Client: The target is butyrophilin subfamily 2 member A2-like from Clupeoidei, possibly a single domain of it: MAAAVMDKDFKLDTPDPVVWASVGDVTLPCHLSPETSAVAMEIRWFKRTDCIYLYKNGHVTVREGYEGRVSVNTQELQRGDVSLRLRENTWGDKGVYTCQVISGEHKEEGRVGITGKSPVPLL

The starting nanobody, numbered sequentially rather than by an antibody scheme, is: EVQLVESGGGLVQAGGSLRLSCVASGISISNDYMAWYRQPPGNERDWVATIEGDFIAYADSVKGRFTVSRDNAKNTLYLQMNSLEPEDTATYYCWDNDKEIWGQGTLVTVSS

Predicted complex (target, then binder):
Amino acid sequence: MAAAVMDKDFKLDTPDPVVWASVGDVTLPCHLSPETSAVAMEIRWFKRTDCIYLYKNGHVTVREGYEGRVSVNTQELQRGDVSLRLRENTWGDKGVYTCQVISGEHKEEGRVGITGKSPVPLL
Amino acid sequence: EVQLVESGGGLVQAGGSLRLSCVASGISISNDYMAWYRQPPGNERDWVATIEGDFIAYADSVKGRFTVSRDNAKNTLYLQMNSLEPEDTATYYCWDNDKEIWGQGTLVTVSS
């Protein structure tokens, strides 16, 4: 019924494809568009080829080294907000991340880069 | 001996174009997260554009006017700047995020 149509009706929207991380925490935006619940979907976040966050079957798995640093607000999944919060960011966290959402046999991807500043050269 | 060297800056009238180059020495940038930043006179350094592989993104203020690209054979990052405005006046810096290296900058002045 409606489930098969909904698998084809969403894309991933990354309205801020590059985010600035000056202090503390940064949010990597990723939303299903149109608004579609992701509660029953599989959600993966990658830094390059490494999966750092997995939501599947209601369970969250976080890669070693990222425990306590990455999360998705699971209350917002029903609105299709699969954004990743990265806490305590460092220069090593700069780079491109991939948001991947899987529903049945369909997969959608979005990418978000973290950028930042370094001190201006003195000369 | 590892360095990034920007060139191509100068004085240009509003509506004009410039192409900036960032040549890397002592390292390869072909797989790196590279970015262009700019620092307007008396202001903070602002992000302009990013490239990593086929991922490319632009600040809203330059989208549609600026194009970032990379020539791996020349180990060079480019910024093509079209339809320049006085607000684009700044020192432009190349940044290699993987290696944490800034270039020395190249000054772009856009006159009205």

Where does it sit?

Consultant: On a target strand surface that includes Val18, Gly95, Val96 and Arg111, with Arg48, Trp91 and Lys94 nearby. All structures and outcomes here are computed, not measured.

Client: Step one is Asn97Ser in the binder's CDR3, where Asn lies against target Lys94.

Consultant: It is disfavored by the calculation. No reliable pose emerges; Ser may be too short to maintain that contact.

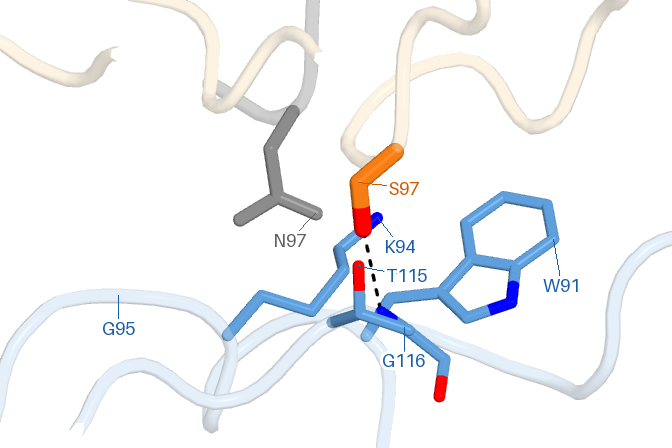
Asn97Ser near target Lys94 and Gly95, with the old side chain gray, the new one orange and target residues blue. In every panel, a dashed line is a polar contact in that particular model; a bond that most other predictions lack is treated as absent in the text.

Client: What about Asp54Glu in CDR2? Asp forms a salt bridge with target Arg111.

Consultant: A predicted loss, with no dependable placement. The charge is unchanged, so the extra length is the likely problem.

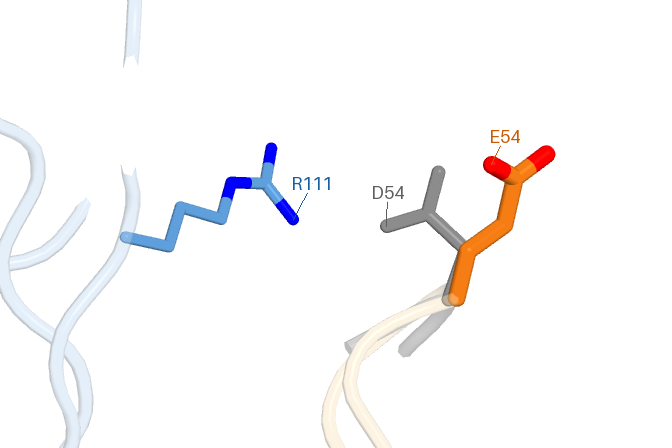
Asp54Glu beside target Arg111.

Client: Next, Tyr33Thr with Asp54Tyr. In CDR1, Tyr33 rests on target Gly95 and Val96 and hydrogen-bonds to the Ile114 backbone; Asp54 pairs with Arg111.

Consultant: A large predicted gain, making this pair the running best. The pose shifts: Thr33 only grazes target Arg48 and Val96, and Tyr54 has no consistent partner. Binder Asn31 gains a backbone hydrogen bond to Arg48, while binder Tyr37 and Glu44 settle against target Trp91 and Lys117.

The binder gives up hydrogen bonds from Tyr37 to target Thr115 and from Glu52 to the Val96 backbone, plus Phe55's contact with Val18. A smaller residue 33 may permit the new seating, but this step cannot separate the mutations.

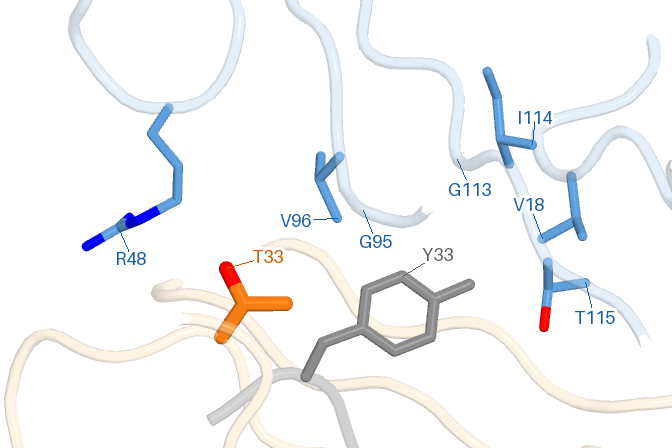
Tyr33Thr with target Arg48, Gly95, Val96 and Ile114.

Client: And Phe55Asn in CDR2? The ring sits against target Pro17, Val96 and Arg111.

Consultant: That is predicted to be very damaging, leaving no trustworthy pose. A small polar amide probably cannot replace the ring's broad nonpolar face.

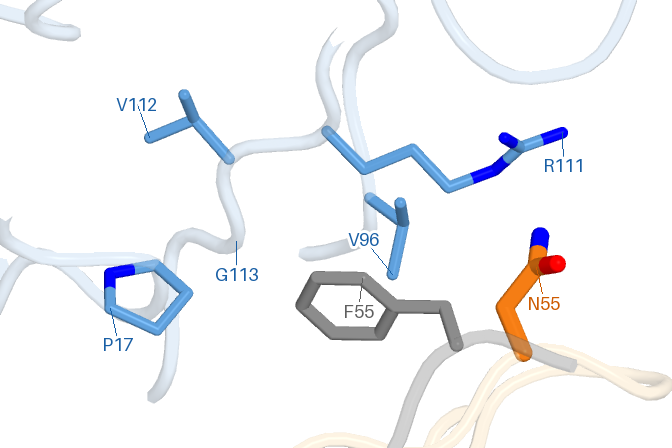
Phe55Asn near target Pro17, Val96 and Arg111.

Client: How does Phe55Trp fare against those same residues?

Consultant: It is predicted to bind more weakly. Trp keeps those contacts and adds target Val18, so lost contacts don't explain it. The larger ring may fit less comfortably.

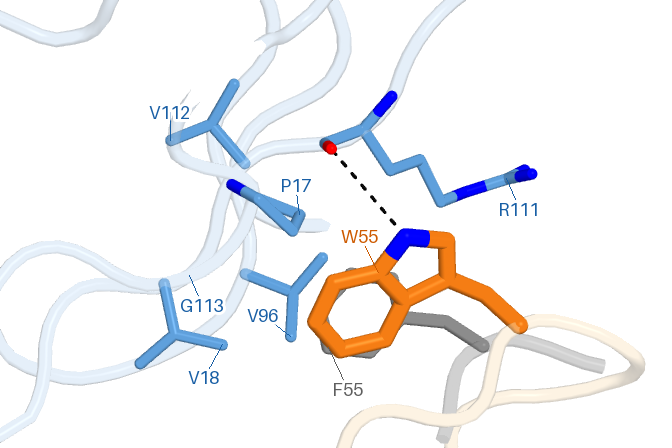
Phe55Trp with target Pro17, Val18, Val96 and Arg111.

Client: Now Thr33Phe, where Thr just brushes target Arg48 and Val96.

Consultant: The calculation strongly disfavors it and finds no convincing pose. The shifted arrangement seems to leave too little room for a ring.

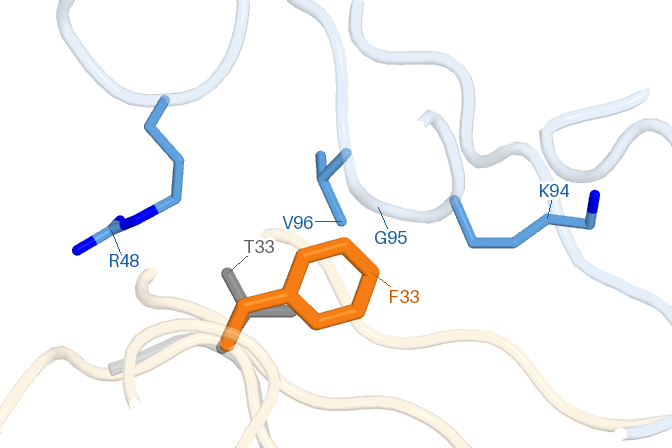
Thr33Phe laid onto the earlier design's pose, near target Arg48, Gly95 and Val96.

Client: What of Glu52Leu in CDR2? Glu lies against target Arg48 and Val96 and forms salt bridges with Arg48 and Arg111.

Consultant: A large predicted loss, without a reliable pose. Leu could suit Val96, but it likely leaves both arginines short of an acidic partner.

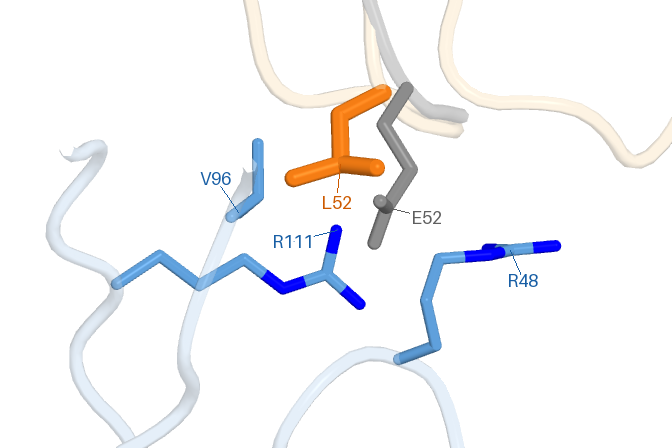
Glu52Leu laid onto the earlier design's pose, with target Arg48, Val96 and Arg111.

Client: Then Thr33Ile, again replacing a light touch on target Arg48 and Val96.

Consultant: It is predicted to bind far more weakly, and its placement is uncertain. Ile branches like Thr but is larger and lacks the hydroxyl. Together with Phe, it suggests this pose rejects nonpolar bulk here.

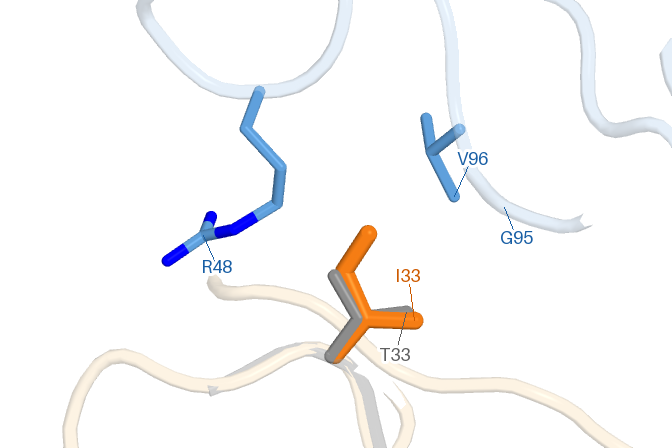
Thr33Ile laid onto the earlier design's pose, near target Arg48, Gly95 and Val96.

Client: Gly53 in CDR2 has no lasting target contact. What does Gly53Asp do?

Consultant: It is strongly disfavored by the calculation, with no settled pose. Contacts offer no explanation; the loop may need glycine's backbone freedom to position its neighbors.

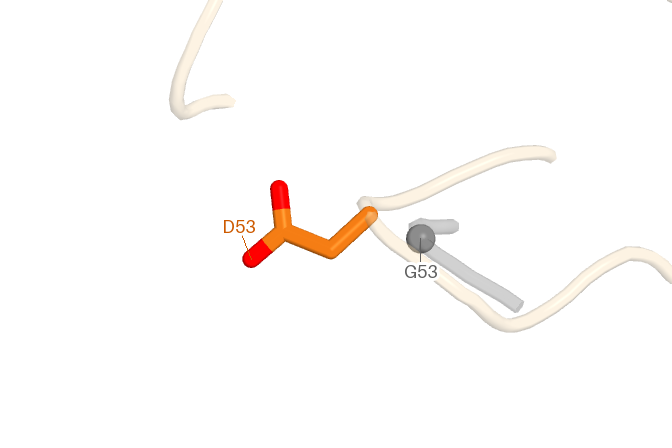
Gly53Asp, with no target residue close enough to draw.

Client: And Asp32Tyr in CDR1, where Asp grazes target Arg48?

Consultant: That is predicted to be advantageous and joins the running best. Tyr also only skims Arg48, while binder framework residues Arg45 and Trp102 pick up target Val120. The benefit may be indirect, since local contacts don't account for it.

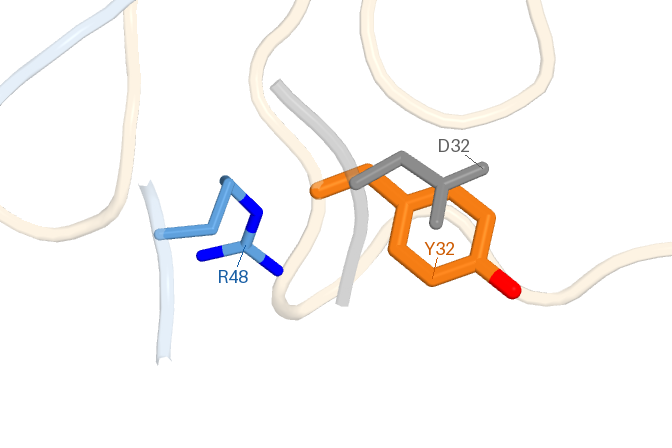
Asp32Tyr beside target Arg48.

Client: Next is Phe55Asp. Phe now rests on target Val96 and Arg111.

Consultant: A large predicted loss, with no credible pose. An acid could pair with Arg111, but that apparently cannot make up for the ring's packing.

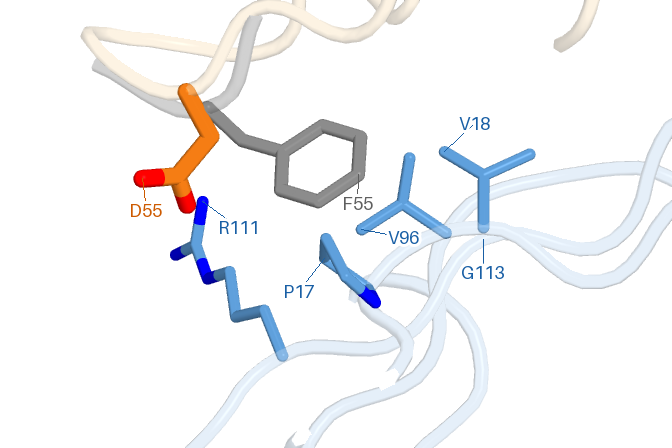
Phe55Asp laid onto the earlier design's pose, near target Val96 and Arg111.

Client: What about Asp98Val in CDR3? Asp lies against target Arg48 in a salt bridge.

Consultant: It is predicted to be severely damaging. Val hardly reaches Arg48, and binder Glu52 loses its packing and salt bridge there too. Binder Arg45 leaves target Val120, though Tyr37 regains its hydrogen bond to target Thr115. The two acids probably hold Arg48 in place together.

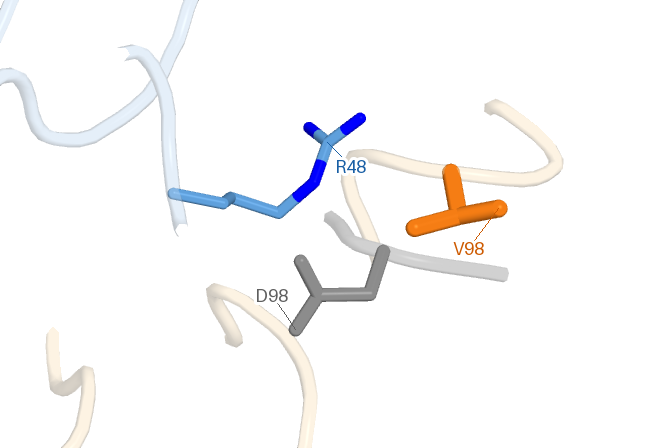
Asp98Val beside target Arg48.

Client: And Phe55Leu, at the contact with target Val96 and Arg111?

Consultant: The calculation strongly disfavors it, yielding no dependable pose. Being nonpolar seems insufficient; a flat ring may lie better along the arginine.

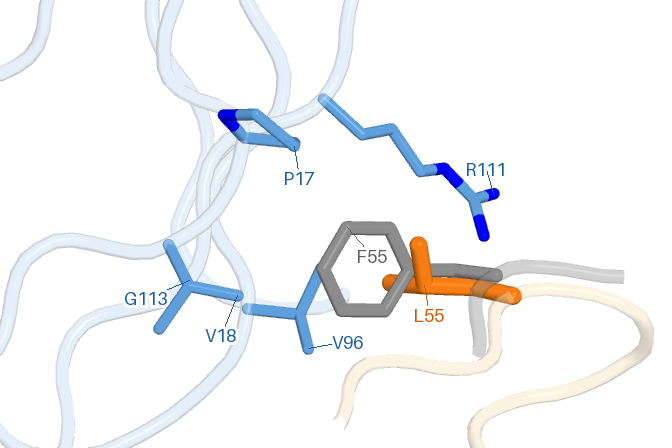
Phe55Leu laid onto the earlier design's pose, near target Val96 and Arg111.

Client: Now Thr50Ile in CDR2, where Thr only just meets target Val96.

Consultant: It is predicted to bind more tightly and is carried forward. Ile nestles against target Gly95 and Val96, plausibly filling nonpolar space that Thr leaves open.

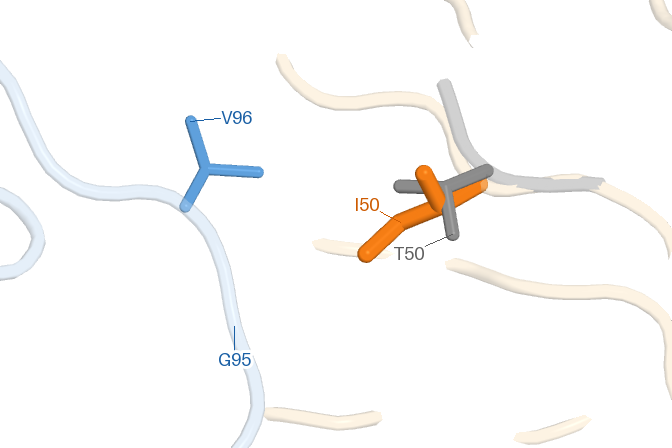
Thr50Ile with target Gly95 and Val96.

Client: How about Asp98Asn, at the salt bridge with target Arg48?

Consultant: A large predicted loss. Asn still lies against Arg48, but its salt bridge and that of binder Glu52 disappear, while binder Tyr37 gains target Ser118. Since Asn keeps roughly Asp's shape, charge looks decisive.

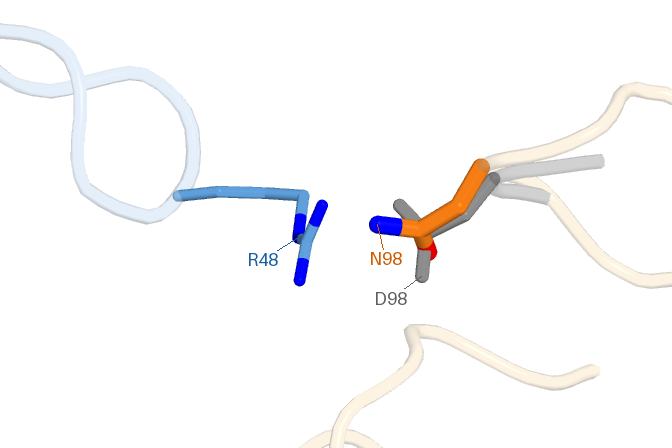
Asp98Asn beside target Arg48.

Client: Then Phe55Val, with Phe against target Pro17, Val96 and Arg111.

Consultant: It is predicted to bind much more weakly, with no reliable placement. Val is probably too short to cover that patch.

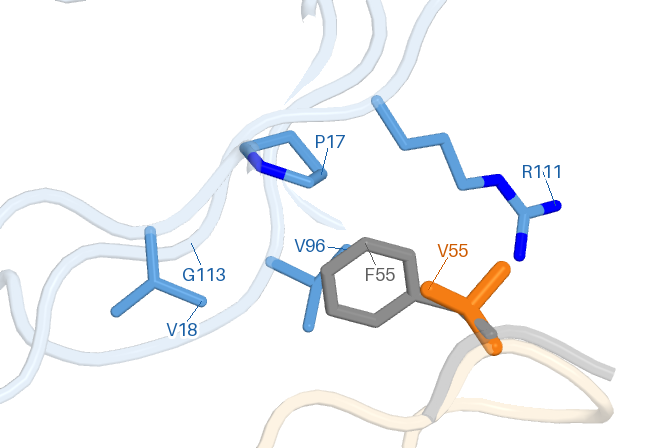
Phe55Val laid onto the earlier design's pose, near target Pro17, Val96 and Arg111.

Client: What about Glu52Asp with Asp98Asn? Both acids form salt bridges with target Arg48; Glu52 also touches Val96 and has a backbone hydrogen bond with Arg111.

Consultant: The pair is disfavored by the calculation. Asp52 keeps the Val96 and Arg111 contacts, but both residues let go of Arg48, as does binder Asn31. Abandoning Arg48 is the likely cost. The loss is milder than for Asp98Asn alone, which the contacts don't explain.

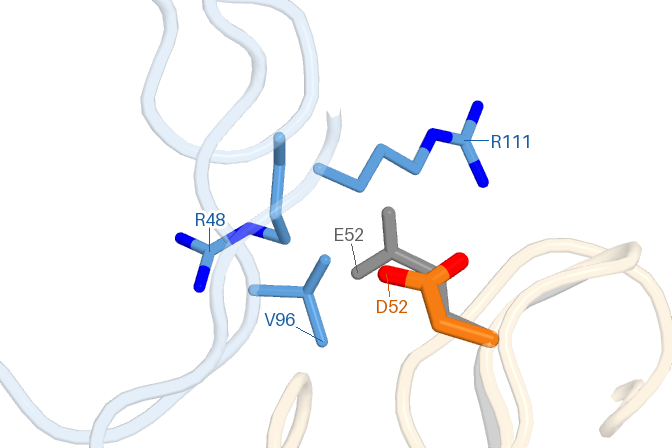
Glu52Asp with target Arg48, Val96 and Arg111.

Client: And Tyr54Asp in CDR2, where Tyr has no regular target partner?

Consultant: A predicted gain, and the new running best. Asp restores the salt bridge with target Arg111, the likely reason. This also suggests that Tyr33Thr drove the gain in step three.

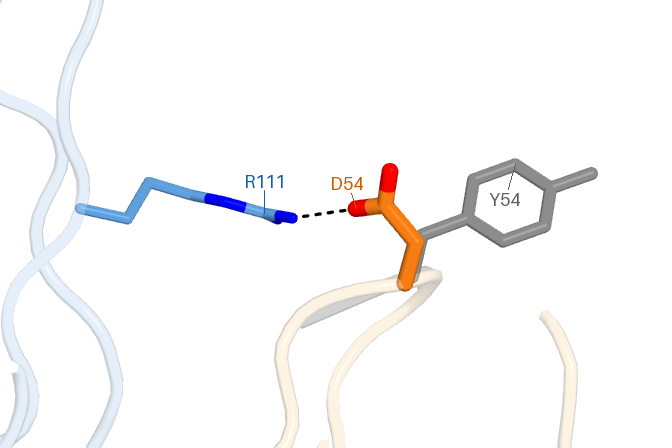
Tyr54Asp beside target Arg111.

Client: Which design comes out best overall?

Consultant: This one, carrying Asp32Tyr, Tyr33Thr and Thr50Ile, is strongly favored over the start by the calculation and has a confidently modelled interface: EVQLVESGGGLVQAGGSLRLSCVASGISISNYTMAWYRQPPGNERDWVAIIEGDFIAYADSVKGRFTVSRDNAKNTLYLQMNSLEPEDTATYYCWDNDKEIWGQGTLVTVSS

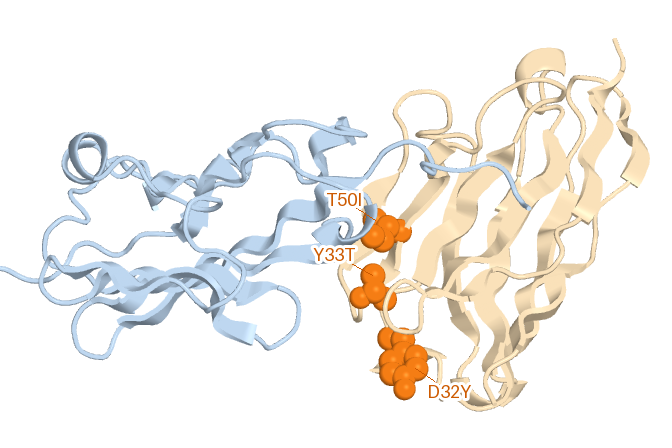
The final complex, with the target pale blue, the binder pale orange and side chains that differ from the start as orange spheres.

Client: So what does this target want from a binder?

Consultant: The predictions favor acids facing its arginines: binder Asp98 at Arg48, Asp54 at Arg111, and Glu52 bridging both. Around target Val96, they favor nonpolar packing from Ile50 and Phe55, with small Thr33 alongside. They also prefer Gly53, Tyr32, and Asn97, which ends up hydrogen-bonded to the target's Lys94 backbone.

Other binder contacts go untested by mutation: Tyr37, Trp95 and Trp102 on target Trp91, Trp47 on Val18 and Thr115, and Glu44 paired with Lys117.

The predictions argue against neutralizing those acids, lengthening Asp54, adding nonpolar bulk at 33, or replacing Phe55 with something smaller, polar or larger.